The binder, a nanobody, covers a mostly helical patch on a DUF4373 domain-containing protein from Bacteroides fragilis, where nonpolar and aromatic side chains lie among charged ones. All structures and binding effects here are inferred by computation, not observed in experiments.

The target: MAIPYGGINYFPVGVNFMEENAMEVIEAKYGIKSPAIVLKLLCKIYKEGYFIRWDEEQCLIFANKAGREVQAAEVQGIIEILFIKGILDRDSYLENGILTSANIQKVWVEATKRRKRAVGTPLPDGENGKGKQKTGQCIHTTGN

The starting nanobody: EVQLVESGGGLVQAGGSLRLSCVASGISIENSRVAWYRQPPGNERDWVATIFFSSSKAADSVKGRFTVSRDNAKNTLYLQMNSLEPEDTATYYCWDSSSNIWGQGTLVTVSS

Folding the sequences together gives this model.
Amino acid sequence: MAIPYGGINYFPVGVNFMEENAMEVIEAKYGIKSPAIVLKLLCKIYKEGYFIRWDEEQCLIFANKAGREVQAAEVQGIIEILFIKGILDRDSYLENGILTSANIQKVWVEATKRRKRAVGTPLPDGENGKGKQKTGQCIHTTGN
Amino acid sequence: EVQLVESGGGLVQAGGSLRLSCVASGISIENSRVAWYRQPPGNERDWVATIFFSSSKAADSVKGRFTVSRDNAKNTLYLQMNSLEPEDTATYYCWDSSSNIWGQGTLVTVSS
Repeated sequence: MAIPYGGINYFPVGVNFMEENAMEVIEAKYGIKSPAIVLKLLCKIYKEGYFIRWDEEQCLIFANKAGREVQAAEVQGIIEILFIKGILDRDSYLENGILTSANIQKVWVEATKRRKRAVGTPLPDGENGKGKQKTGQCIHTTGN
Repeated sequence: EVQLVESGGGLVQAGGSLRLSCVASGISIENSRVAWYRQPPGNERDWVATIFFSSSKAADSVKGRFTVSRDNAKNTLYLQMNSLEPEDTATYYCWDSSSNIWGQGTLVTVSS
């Protein structure tokens, strides 16, 4: 199975990840399934590159694929905690509708530094991971 | 069907304040990423501010002067605009990311 252009096959997870404050809060609010939801979300991001577009439709599709007991509202609530605790970059989502982080981008850059990158393939542009386009803002201004 | 209806625009002197409203139907703003944009005369639409749950951000050009908020009971998004400047003159639009639906816009004119 080919990884989409720009994605990576694996990423590091620190051994204390499940004891971090963000993960403890998430598990307290959403139960034992919530670490799996976070892991599935991270896998989705890294499989597609260093960011994904995210809206209610994408959340619904993700929750449906994640399992019968996973609700879209739970996923959105988990993501809000990930923003508050700085695991995902809040400003990139609020401004551009994407899920990313400085750590995700750092991991991606290190994992891909020996790859030939296509002309025009965006690189992360600093810690918040914007690609210089205003994603999620554009349907009436750019013709979609 | 999702509808967004903006109101509260008008003519105001520089330094003044306005509060814009966007009433949503067909969607709950409680769980949506919703935003304000503006289109100055003869220019492209620019991002102004976004809210998602308890998280919000405003563009640098209006930071500290404009505040986005919402009232979930009224299913309404607000934009509080303070210390208005002539360059804030624009048609202001409400936008919902999930449906990709825009409101009709409300005109704000800031006179010197």

Numbering runs sequentially along each chain, not by an antibody scheme. Each mutant is made from and compared with the incumbent, the best design so far.

## Valine at 57

In the binder's CDR2 loop, Lys57 forms salt bridges with the target's Asp91 and Glu95 and touches Leu94. Does changing lysine 57 to valine weaken binding? Yes, it is predicted to. No reliable pose emerges, but a short, neutral side chain could not keep those salt bridges.

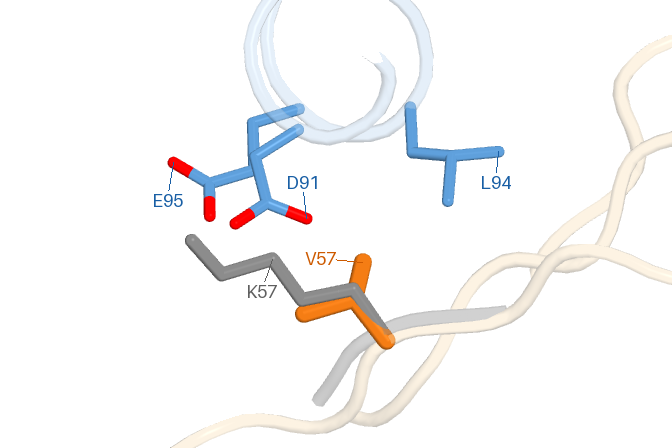
Lysine 57 to valine, with the old side chain gray, the new one orange, and target Asp91, Leu94 and Glu95 blue. These views use one predicted model apiece and draw its polar contacts as dashes; the text follows the consensus of the predictions, so the two can differ.

## Glutamate at 52

Phe52 in CDR2 rests against the target's Gln76, Phe83 and Tyr93. Should we expect phenylalanine 52 to glutamate to leave binding intact, or alter it? Alter it, much for the worse, the prediction says. The pose is uncertain, though burying a charge against aromatic rings is probably costly.

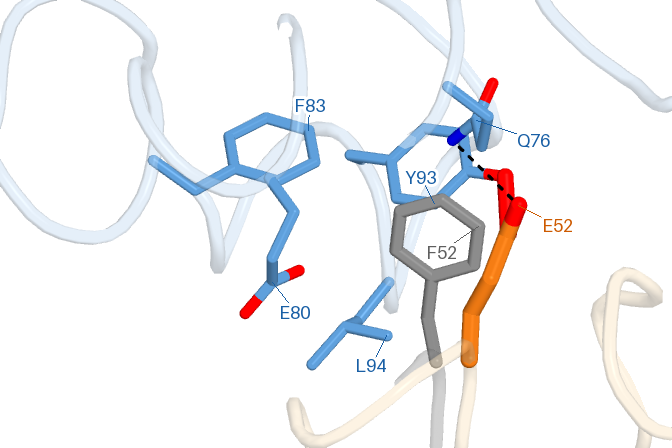
Phenylalanine 52 to glutamate, beside target Gln76, Glu80, Phe83 and Tyr93.

## Glycine at 53

Next along the loop, Phe53 touches the target's Gln76 and Glu80. True or false: phenylalanine 53 to glycine strengthens binding? False; predicted binding gets weaker. The mutant cannot be placed confidently, but glycine presumably gives up packing and loosens the loop.

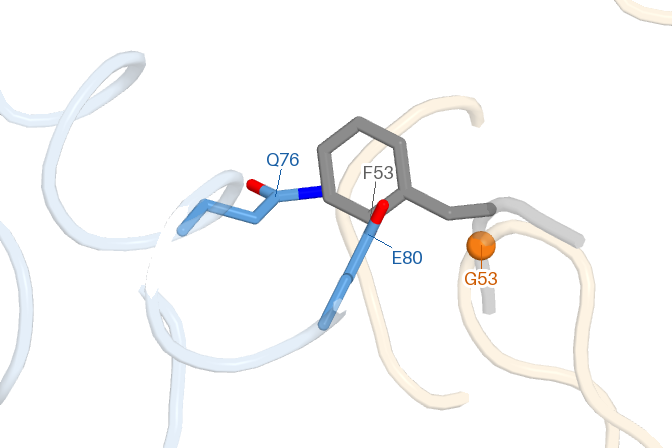
Phenylalanine 53 to glycine, beside target Gln76 and Glu80.

## Phenylalanine at 33

Arg33 in CDR1 lies against the target's Tyr93. Which direction does binding move with arginine 33 to phenylalanine? Steeply downward, by prediction. With no dependable pose, we can only suspect that a rigid ring cannot replace arginine's flexible reach and polar tip.

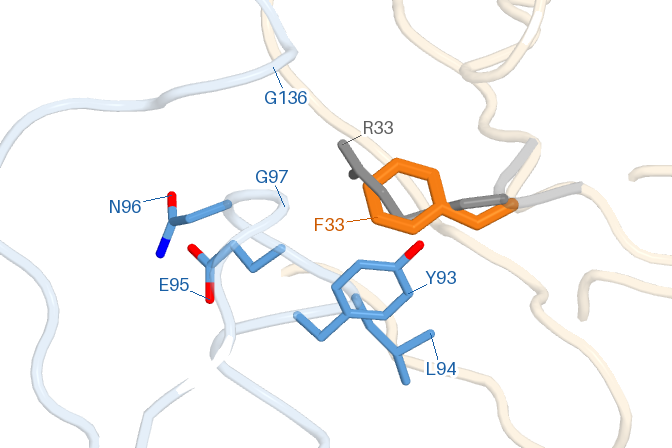
Arginine 33 to phenylalanine, overlaid on the incumbent's pose near target Tyr93, Leu94 and Gly97.

## Tyrosine at 33

Stay with that contact between binder Arg33 and target Tyr93. Does arginine 33 to tyrosine weaken binding? Yes, computed binding falls greatly. The pose is again unresolved, and a hydroxyl on the ring apparently does not restore what arginine supplies.

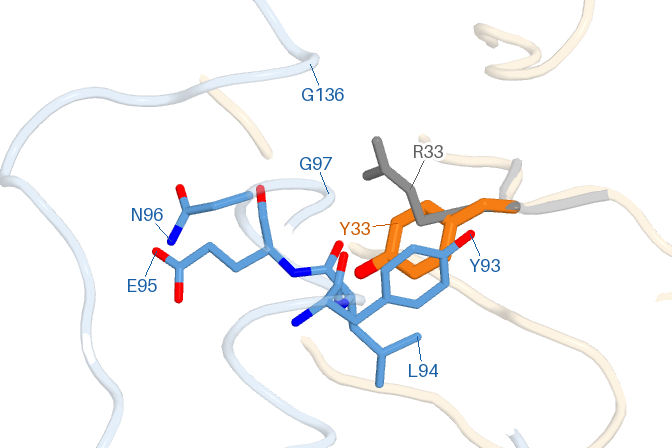
Arginine 33 to tyrosine, overlaid on the incumbent's pose near target Tyr93, Leu94 and Gly97.

## Tyrosine at 55

Ser55 in CDR2 hydrogen-bonds to the target's Glu80 through both backbone and side chain, and touches Arg90 and Leu94. Should serine 55 to tyrosine leave binding intact, or alter it? We should expect it to worsen. No trustworthy pose shows why; perhaps the ring is too bulky.

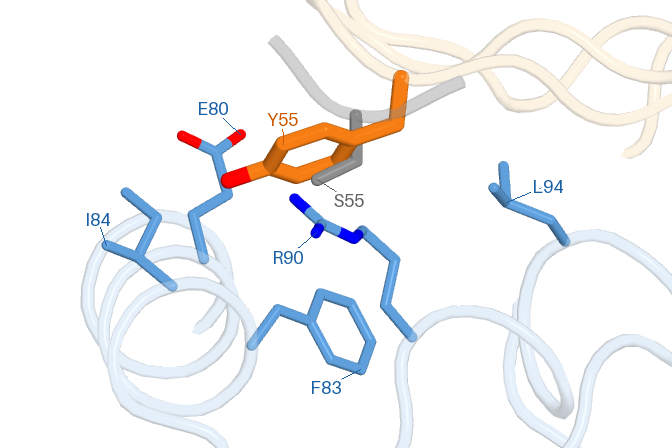
Serine 55 to tyrosine, beside target Glu80, Phe83, Arg90 and Leu94.

## Leucine at 55

The incumbent still has Ser55, bonded to target Glu80 and touching Arg90 and Leu94. True or false: serine 55 to leucine strengthens binding? True, predicted binding improves greatly. Leu55 gives up the hydrogen bonds but adds the target's Phe83 and Ile84 to its contacts, so filling a nonpolar hollow seems to be worth more. This mutant becomes the incumbent.

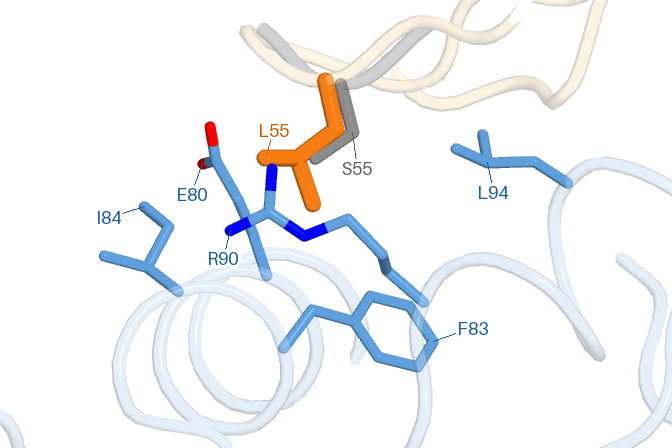
Serine 55 to leucine, beside target Phe83, Ile84, Arg90 and Leu94.

## Glutamate at 33

The binder's Arg33 now touches both Tyr93 and Leu94 of the target. Which way does binding move with arginine 33 to glutamate? Far downward, in the model. The placement is doubtful, but glutamate is shorter and may be repelled by the target's nearby acids.

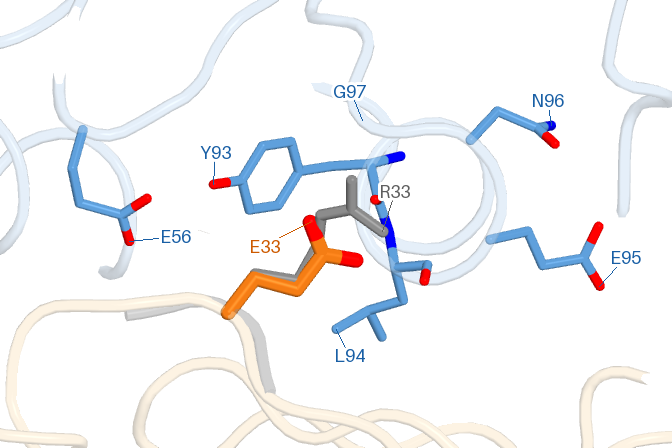
Arginine 33 to glutamate, overlaid on the incumbent's pose near target Glu56, Tyr93, Leu94 and Glu95.

## Methionine at 53

Binder Phe53 still leans on target Gln76 and Glu80. Does phenylalanine 53 to methionine weaken binding? No, it is predicted to strengthen it. Met53 keeps both partners and adds the target's Gly77. The pose shifts, and binder Ser32 now meets target Glu56 with a backbone hydrogen bond. A flexible chain may follow the helix better than a ring, though the shift could also contribute. Met53 joins Leu55 in the incumbent.

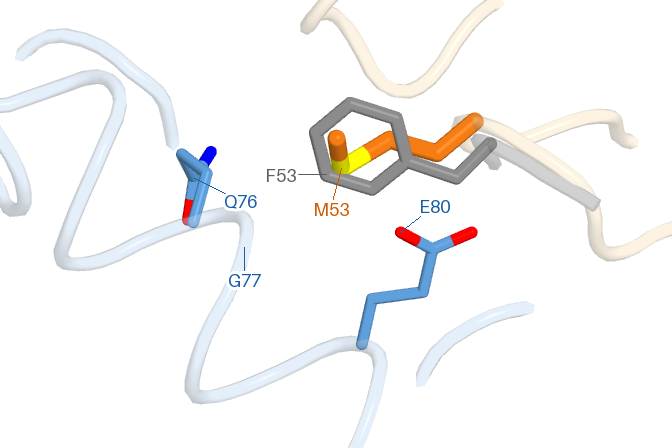
Phenylalanine 53 to methionine, beside target Gln76, Gly77 and Glu80.

## Tryptophan at 50

Thr50 in CDR2 touches the target's Leu94 and hydrogen-bonds to its backbone. Should we expect threonine 50 to tryptophan to preserve binding, or alter it? Alter it, with a large predicted loss. No convincing pose appears; the big ring probably crowds the interface while sacrificing threonine's bond.

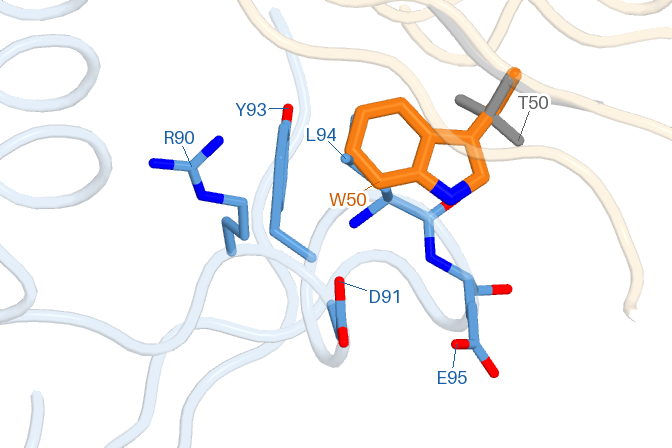
Threonine 50 to tryptophan, overlaid on the incumbent's pose near target Tyr93, Leu94 and Glu95.

## Tyrosine at 55, from leucine

Binder Leu55 currently nestles against target Phe83 and Leu94. True or false: leucine 55 to tyrosine strengthens binding? False; modelled binding gets much weaker. The pose is unreliable, but tyrosine has now lost to both serine and leucine, suggesting that it does not fit.

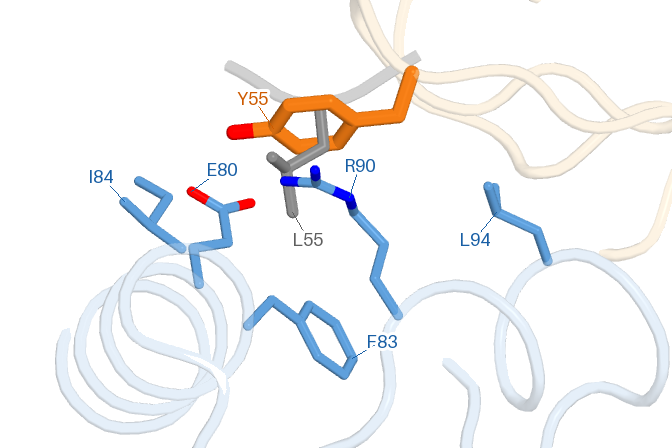
Leucine 55 to tyrosine, beside target Phe83, Ile84, Arg90 and Leu94.

## Tryptophan at 52

Binder Phe52 now contacts target Gln76, Glu80, Phe83 and Tyr93. Which direction does binding move with phenylalanine 52 to tryptophan? Upward, by prediction. Trp52 keeps those partners and reaches the target's Ile79. Elsewhere, hydrogen bonds from binder Asn31 to target Gln76 and from binder Ser32 to target Glu56 disappear, so fuller packing seems to outweigh them. Trp52 enters the incumbent.

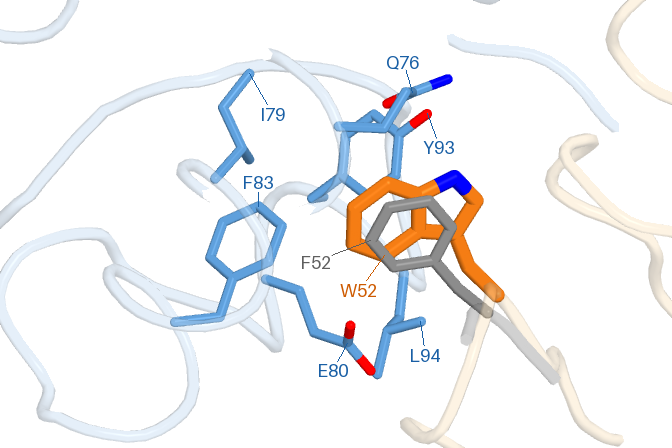
Phenylalanine 52 to tryptophan, beside target Gln76, Ile79, Phe83 and Tyr93.

## Arginine at 99

Ser99 in CDR3 has no lasting contact with the target. Does serine 99 to arginine weaken binding? No, predicted binding looks unaffected. The pose shifts, Arg99 forms a salt bridge with target Glu56, and binder Asn31 regains its backbone bond to target Gln76. These contacts do not explain the flat result. The incumbent keeps Ser99.

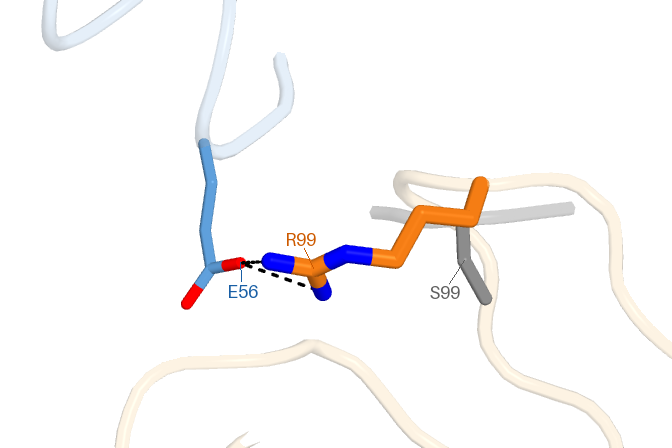
Serine 99 to arginine near target Glu56, with the old binder overlaid on the new pose.

## Tyrosine at 57

Binder Lys57 still pairs with target Asp91 and Glu95 and lies along Leu94. Should lysine 57 to tyrosine leave binding intact, or alter it? Expect a sharp turn for the worse. There is no firm pose, but valine and tyrosine both remove the positive charge, a likely common cause.

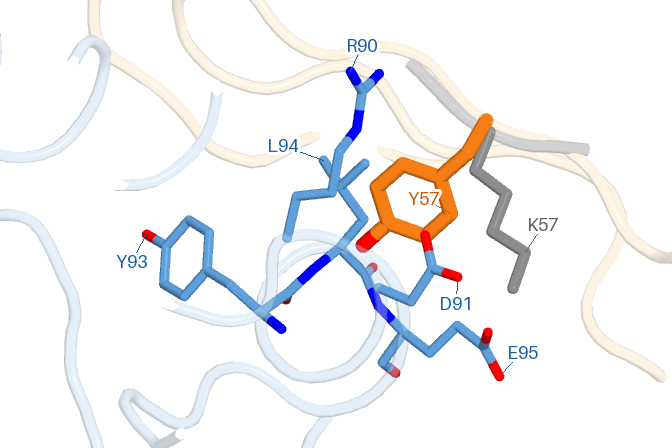
Lysine 57 to tyrosine, overlaid on the incumbent's pose near target Asp91, Leu94 and Glu95.

## Serine at 55

Binder Leu55 now touches target Phe83, Arg90 and Leu94. True or false: leucine 55 to serine strengthens binding? False; computed binding gets far weaker. Ser55 hydrogen-bonds to Arg90 and still touches Leu94 but loses Phe83, supporting the idea that nonpolar filling matters here.

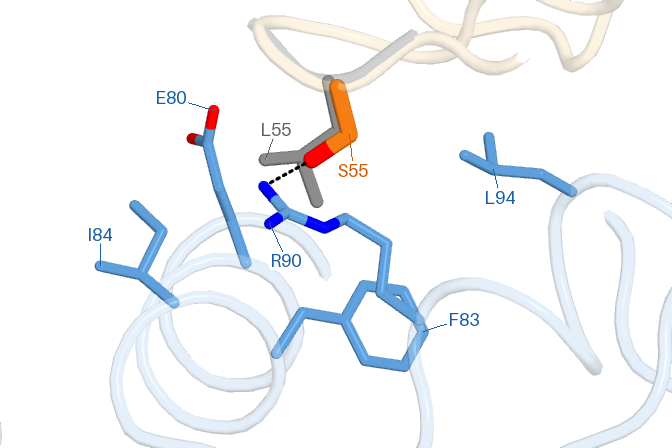
Leucine 55 to serine, beside target Phe83, Arg90 and Leu94.

## Tryptophan at 33

Binder Arg33 now touches target Tyr93, Leu94 and Gly97, hydrogen-bonding to the backbones of Tyr93 and Leu94. Which way does binding move with arginine 33 to tryptophan? Sharply downward, the model says. Trp33 keeps the bond to Tyr93 but loses the Leu94 bond and the Gly97 contact. The pose shifts, and binder Ser98 loses its hydrogen bond to target Glu56. Arginine probably caps this helix end in a way the substitutes cannot.

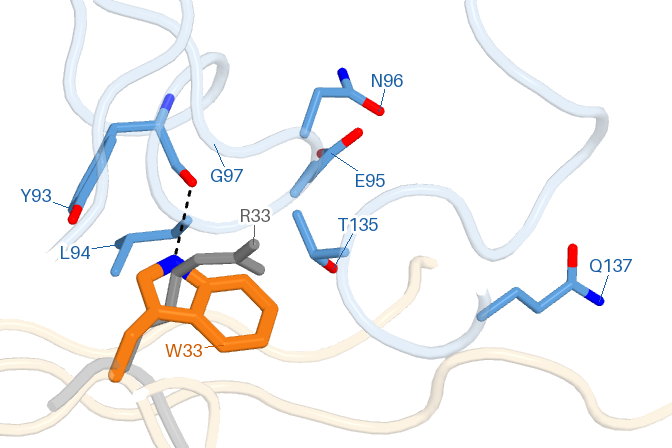
Arginine 33 to tryptophan, beside target Tyr93, Leu94 and Gly97.

## What does this target want?

The best design combines serine 55 to leucine, phenylalanine 53 to methionine and phenylalanine 52 to tryptophan. Its modelled interface is confident, and it is predicted to bind far better than the start.

Its sequence: EVQLVESGGGLVQAGGSLRLSCVASGISIENSRVAWYRQPPGNERDWVATIWMSLSKAADSVKGRFTVSRDNAKNTLYLQMNSLEPEDTATYYCWDSSSNIWGQGTLVTVSS

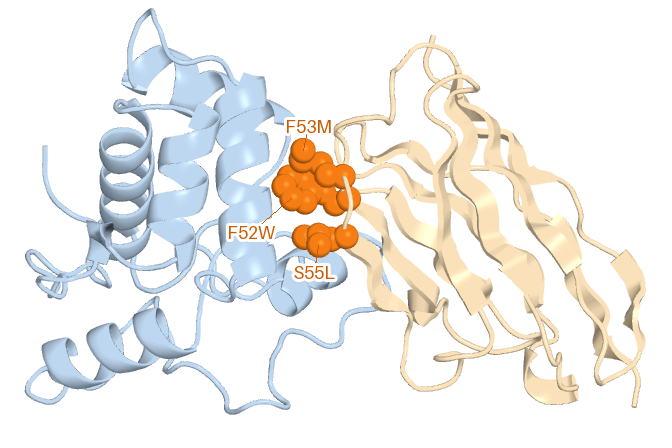
The final complex, with the target pale blue, the binder pale orange and the changed side chains as orange spheres.

The predictions favor a nonpolar center in the binder's CDR2: a large aromatic at 52 against target Ile79, Phe83 and Tyr93, flexible methionine at 53 along Gln76 and Glu80, and leucine at 55 against Phe83 and Leu94.

Around it, they favor keeping binder Arg33 and the small Thr50 for hydrogen bonds to the target's backbone, and Lys57 for target Asp91 and Glu95. Binder Trp47, Ser54, Ser56 and Ser98 also make contact, but their importance is untested.

They disfavor aromatics or glutamate at 33, tryptophan at 50, glutamate at 52, glycine at 53, serine or tyrosine at 55, and loss of the charge at 57. An extra salt bridge from 99 brings no predicted gain.